Researcher: The target is an HTH OST-type domain-containing protein from Mesorhizobium sp.: MGFRSQPLPWRSSLTSPRPLQEAASLLRRAIAHAAIRDGWALIGEVELQLVRIGPDFDPRGYGVDSLLELVRRTRKFDVDLRDDTGPRLRLKRKASKQSGSADN

The starting nanobody, numbered sequentially, is: QVQLQESGGGSVQAGGSLRLSCVASGSISGIHAMDWYRQAPGKQRELVAGITISGKTIYGDFVKGRFTISRDNAKNTVYLQMDSLKPEDTAVYYCAALVRRGSSPPRLYWGHGTQVTVSS

Predicted starting complex, target first:
Amino acid sequence: MGFRSQPLPWRSSLTSPRPLQEAASLLRRAIAHAAIRDGWALIGEVELQLVRIGPDFDPRGYGVDSLLELVRRTRKFDVDLRDDTGPRLRLKRKASKQSGSADN
Amino acid sequence: QVQLQESGGGSVQAGGSLRLSCVASGSISGIHAMDWYRQAPGKQRELVAGITISGKTIYGDFVKGRFTISRDNAKNTVYLQMDSLKPEDTAVYYCAALVRRGSSPPRLYWGHGTQVTVSS
């Protein structure tokens, strides 16, 4: 028989998803330091910077399964899907002028 | 694979200065950036400053112009000049190297850390 976790009924779901505004802040900082081509950052370049800025970063902590879905959920970024390079990101044009207020 | 050696930590009075050094060795060809982090007791490790192989820099907001990161490519060494030190800067400072090789996910390699203590 393998190991079984002790059931701790009062502890197993104490954490709720982290706020999307926190994710948007991290993503904004990551994009600011990512390599830019034609005004866009490839998602892989953003990921490189995320490892530095938020070494504990995990999209699942925000209730989603992937970085791309998290980016979409923040509603602060344009996403351009490309077959040749993969997804690329940029800040929405007006968001960089508005001091980063989120709808949430 | 990547080994990092920090030096330059120590004790200093508030308002003083220290200069940290970190030398990278081993499989260094995949290093995209070298960074400094700090961790005070009971707190999470936080990015202090970082510099890419092209010289592009990043700083934590708490730095407020007091620290300067620089790089000597010939020696595979980064430096953190720390000026106007405050007691709240007391922490273990870690050098880290951001490495990406081929299709592998990027990762950080960590040094052993050097203690910085700033007394009132």

Modeller: All structures and outcomes here are computed, not measured.

Researcher: What's the verdict on the binder mutations G50V and R100G?

Modeller: Very unfavourable, with much weaker predicted binding. In the parent sequence, G50 in CDR2 grazes target R52, and R100 in CDR3 rests against target L48. The variant has no reliable pose, so crowding by valine and lost packing at glycine are only possibilities.

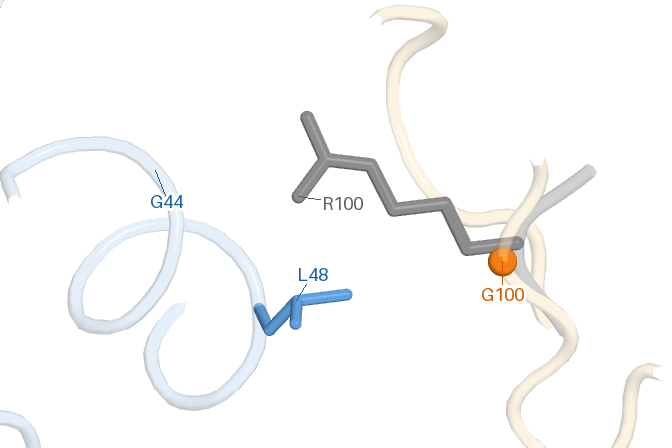
R100G laid onto the parent's pose near target G44 and L48, with the old side chain gray, the new orange and target residues blue. In every panel, a dashed line is a polar contact in that particular model; the text counts only contacts that most of the models share.

Researcher: Would A33V, D35M and P106N tighten or loosen the grip?

Modeller: Loosen it greatly, the prediction says. In CDR1, A33 brushes target R52 and D35 forms a salt bridge with it, while P106 in CDR3 lies against target L48 and V51. No convincing pose remains. Methionine cannot pair charges and asparagine suits a greasy patch poorly, so either could contribute.

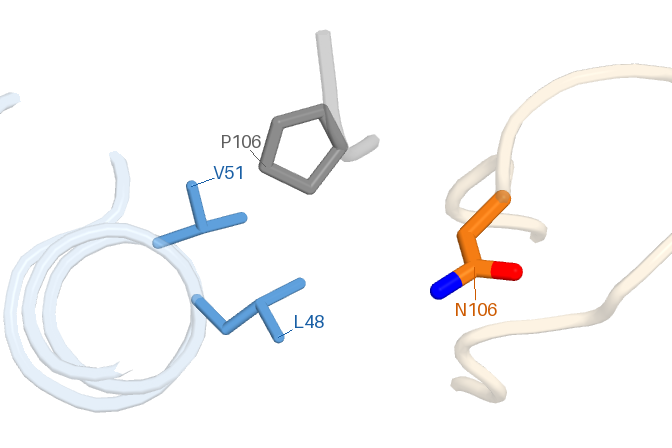
P106N overlaid on the parent's pose beside target L48 and V51.

Researcher: If we swap in P106I, R107L and L108I, does the binder hold on any differently?

Modeller: Yes, it is predicted to lose hold. P106 and L108 both meet target V51, while R107 has no lasting contact. The new pose is uncertain. All the replacements are hydrophobic, so shape or proline's stiffening of CDR3 may matter.

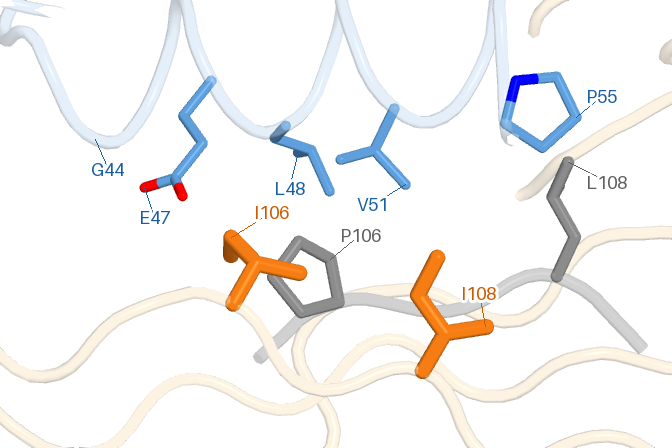
P106I and L108I with target E47, L48, V51 and P55.

Researcher: For binding, is G30S with I58L an upgrade or a downgrade?

Modeller: Neither; a sideways move in the prediction. Position 30 in CDR1 stays off the target. In CDR2, leucine keeps I58's contact with target H33 and adds target R52, without evident benefit. The parent sequence stays.

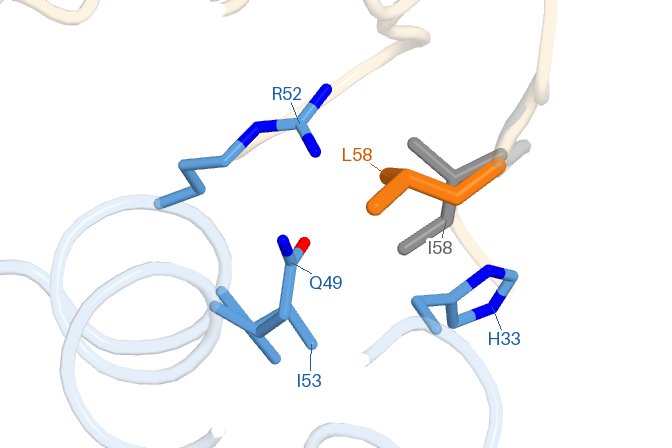
I58L near target H33 and R52.

Researcher: What's the verdict on K56I, L98E and R100I?

Modeller: Strongly unfavourable for predicted binding. K56 in CDR2 skims target H33 and A34, R100 meets target L48, and L98 in CDR3 nestles against target L48, V51 and R52. The variant finds no dependable placement. Glutamate may be costly beside that hydrophobic patch, though it isn't tested alone.

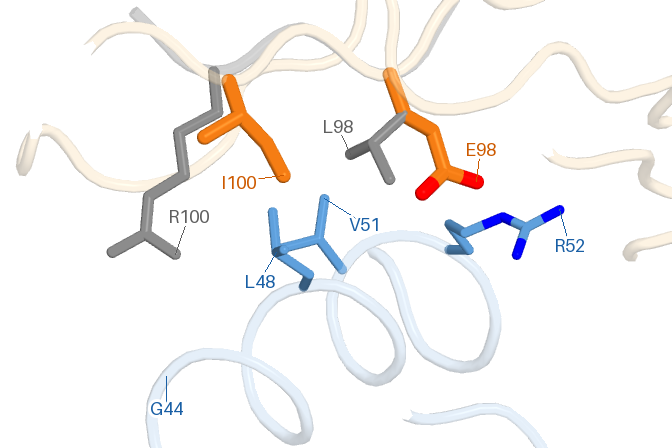
L98E and R100I superposed on the parent's pose near target L48, V51 and R52.

Researcher: Would I58V and L98I tighten or loosen the grip?

Modeller: Loosen it sharply, as modelled, leaving no trustworthy pose. Valine shortens the side chain facing target H33. Isoleucine branches nearer the backbone than leucine, which might fit badly against target L48, V51 and R52.

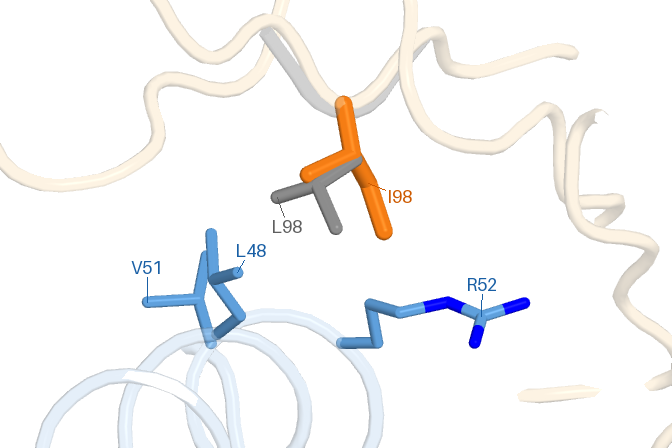
L98I laid onto the parent's pose by target L48, V51 and R52.

Researcher: With I51L and I58V, does the binder hold on any differently?

Modeller: Yes, its predicted hold weakens. Binder position 51 in CDR2 still only grazes target R52, and V58 still meets target H33. The contacts don't explain the decline.

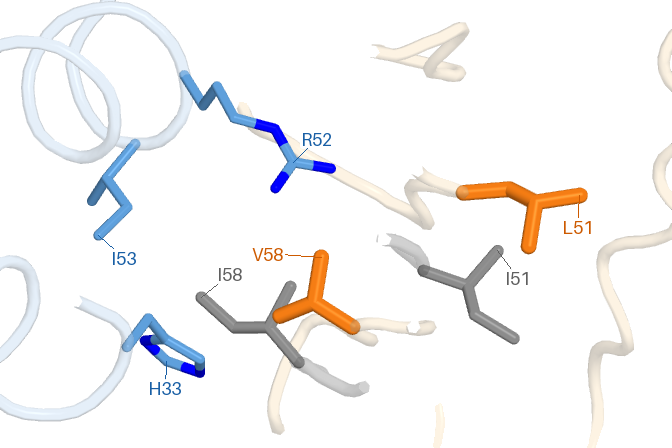
I58V and I51L near target H33, R52 and I53.

Researcher: Is I58M with R100V an upgrade or a downgrade?

Modeller: A predicted upgrade, and it becomes the parent sequence. Where isoleucine meets only target H33, methionine also reaches target R52 and I53. V100 keeps just a faint contact with target L48. Methionine's flexible reach plausibly helps, although the mutations aren't separated.

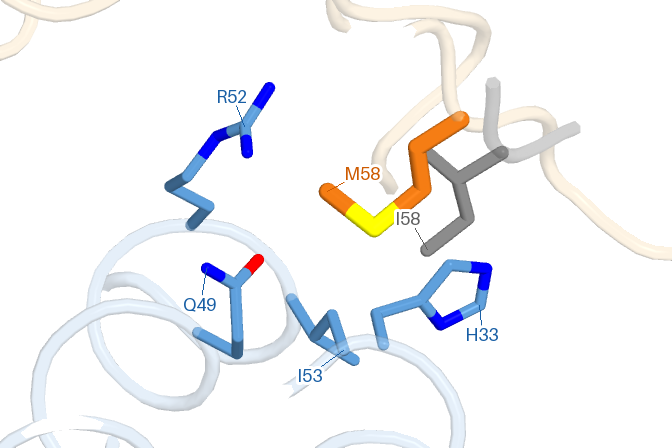
I58M among target H33, Q49, R52 and I53.

Researcher: What's the verdict on G50W and K56S?

Modeller: Very unfavourable; computed binding falls steeply and the pose becomes unreliable. K56 now hydrogen-bonds to the backbone of target H33, which serine may be too short to reach. Tryptophan also adds great bulk where glycine skims target R52.

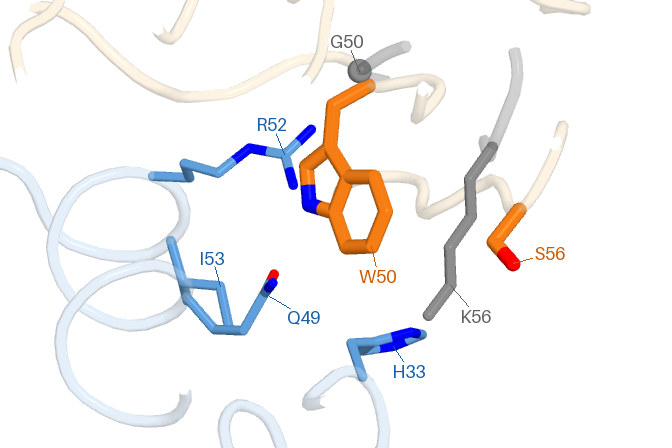
G50W and K56S near target H33, Q49, R52 and I53.

Researcher: Would H32R and T52E tighten or loosen the grip?

Modeller: Tighten it, by prediction, and both carry forward. H32 in CDR1 has no steady partner, but arginine forms a salt bridge with target E45. Binder T52 in CDR2 only brushes target R52, whereas glutamate pairs with its charge and hydrogen-bonds to target Q49. Matching charges probably helps, though neither mutation can take sole credit.

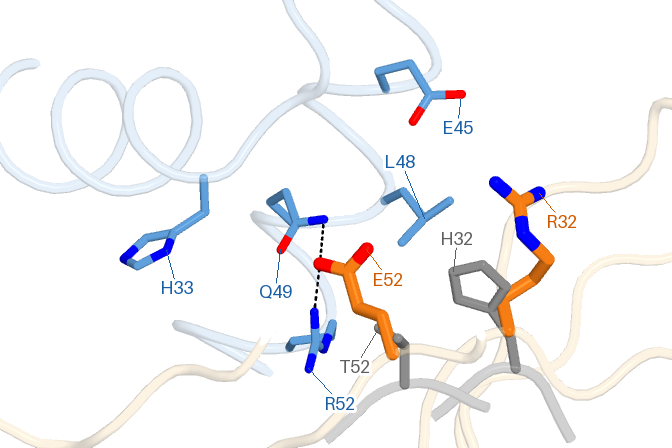
T52E and H32R with target E45, Q49 and R52.

Researcher: If we swap in G30S, L98A and P105Y, does it hold on any differently?

Modeller: Yes, it is expected to hold on better, and this becomes the parent sequence. S30 stays clear of the target. A98 keeps target R52 but gives up L48 and V51. In CDR3, P105 hardly reaches target E47, while tyrosine lies against both E47 and V51. Binder R32 also gains packing with target L48, and binder D35 with target R52. The smaller alanine may let neighbours settle while tyrosine adds surface.

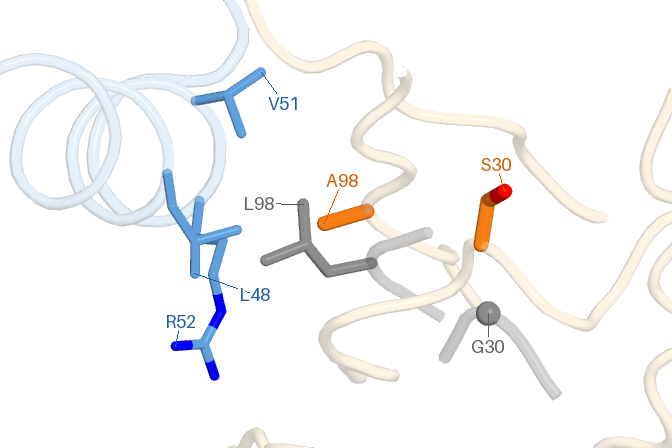
L98A and G30S, with target L48, V51 and R52.

Researcher: Is G50I with I51F an upgrade or a downgrade?

Modeller: A large predicted downgrade, with no credible pose. Both binder positions sit at the edge of target R52, and both grow. Crowding there, or disturbance of the nanobody's fold, could be responsible.

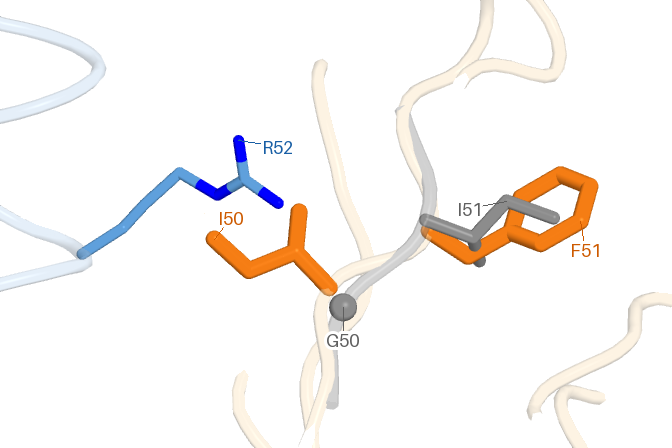
G50I and I51F overlaid on the parent's pose beside target R52.

Researcher: What's the verdict on E52D and Y105S?

Modeller: Unfavourable, with weaker modelled binding. The shorter aspartate loses the salt bridge to target R52 and the hydrogen bond to target Q49. Serine hydrogen-bonds to target E47 but gives up tyrosine's packing against E47 and V51. Reach and surface area both plausibly count.

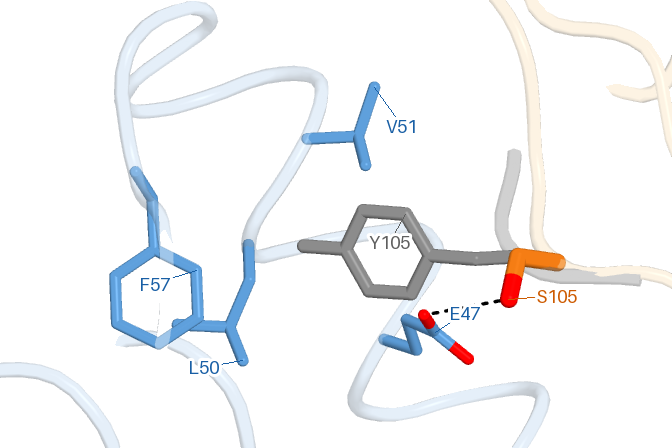
Y105S near target E47, L50, V51 and F57.

Researcher: Would R32G, D35S and G50I tighten or loosen the grip?

Modeller: Loosen it greatly in the prediction, with no settled pose. The side chains forming salt bridges from R32 to target E45 and from D35 to target R52 are gone, as is R32's cover of target L48. Position 50 also grows, so the causes are entangled.

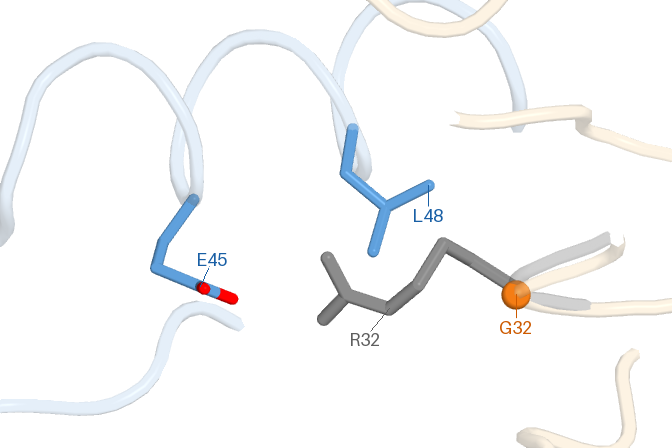
R32G superposed on the parent's pose by target E45 and L48.

Researcher: With A33Y and M58Q, does the binder hold on any differently?

Modeller: Yes, it loses much of its predicted hold. Binder A33 rests against target R52; tyrosine contacts both L48 and R52 and hydrogen-bonds to their backbones. But Q58 retains only target H33, losing R52 and I53, and binder L108 and W110 leave target P55. The ring may shift the binder, and polar glutamine may replace methionine poorly.

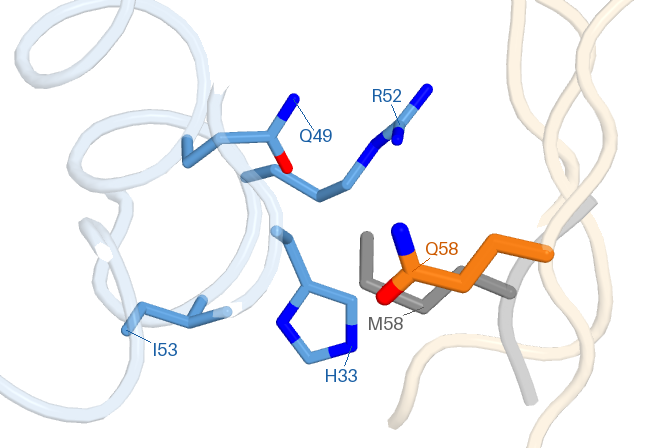
M58Q with target H33, Q49, R52 and I53.

Researcher: Is the variant with D35Y, E52D and L108I an upgrade or a downgrade?

Modeller: A steep predicted downgrade, without a dependable pose. Of the two acids pairing with target R52, one is removed and the other shortened. Isoleucine also reshapes the side chain lying against target V51 and P55. Any of these could contribute.

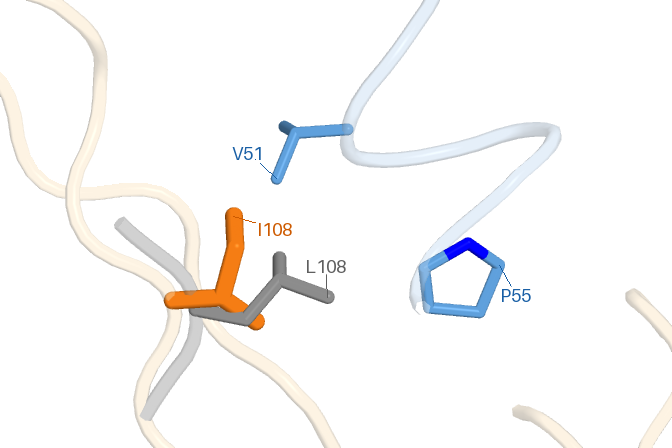
L108I laid onto the parent's pose near target V51 and P55.

Researcher: Which design is best overall?

Modeller: The one carrying G30S, H32R, T52E, I58M, L98A, R100V and P105Y. It is predicted to bind far better than the start, with a confidently modelled interface: QVQLQESGGGSVQAGGSLRLSCVASGSISSIRAMDWYRQAPGKQRELVAGIEISGKTMYGDFVKGRFTISRDNAKNTVYLQMDSLKPEDTAVYYCAAAVVRGSSYPRLYWGHGTQVTVSS

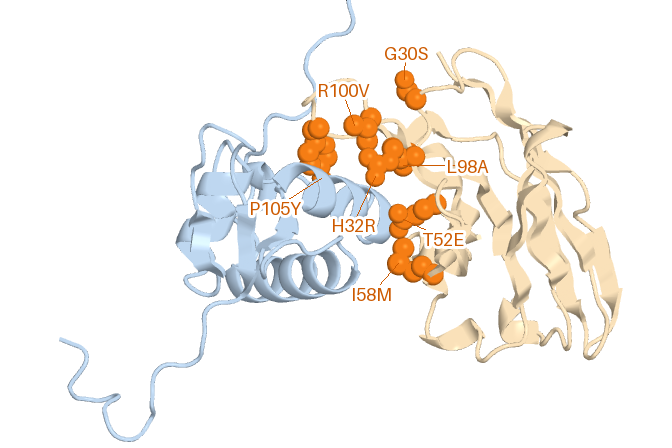
The final complex, target pale blue and binder pale orange, with side chains that differ from the start as orange spheres.

Researcher: What does this target want from a binder?

Modeller: The predictions favour surrounding target R52. Binder D35 and E52 pair with its charge, framework Y37 hydrogen-bonds to its backbone, and small alanines at 33 and 98 fit against it. Nearby, binder R32 pairs with target E45, K56 bonds to the backbone of target H33, and a long, flexible M58 spans target H33, R52 and I53. Binder Y105, P106, L108 and W110 supply rings and hydrophobic surface along target E47, L48, V51 and P55.

The predictions disfavour enlarging binder positions 33 or 50, removing or shortening the acids, putting valine or glutamine at 58, and replacing P106 or L108. These mutations all come in combinations, so each warning is an inference.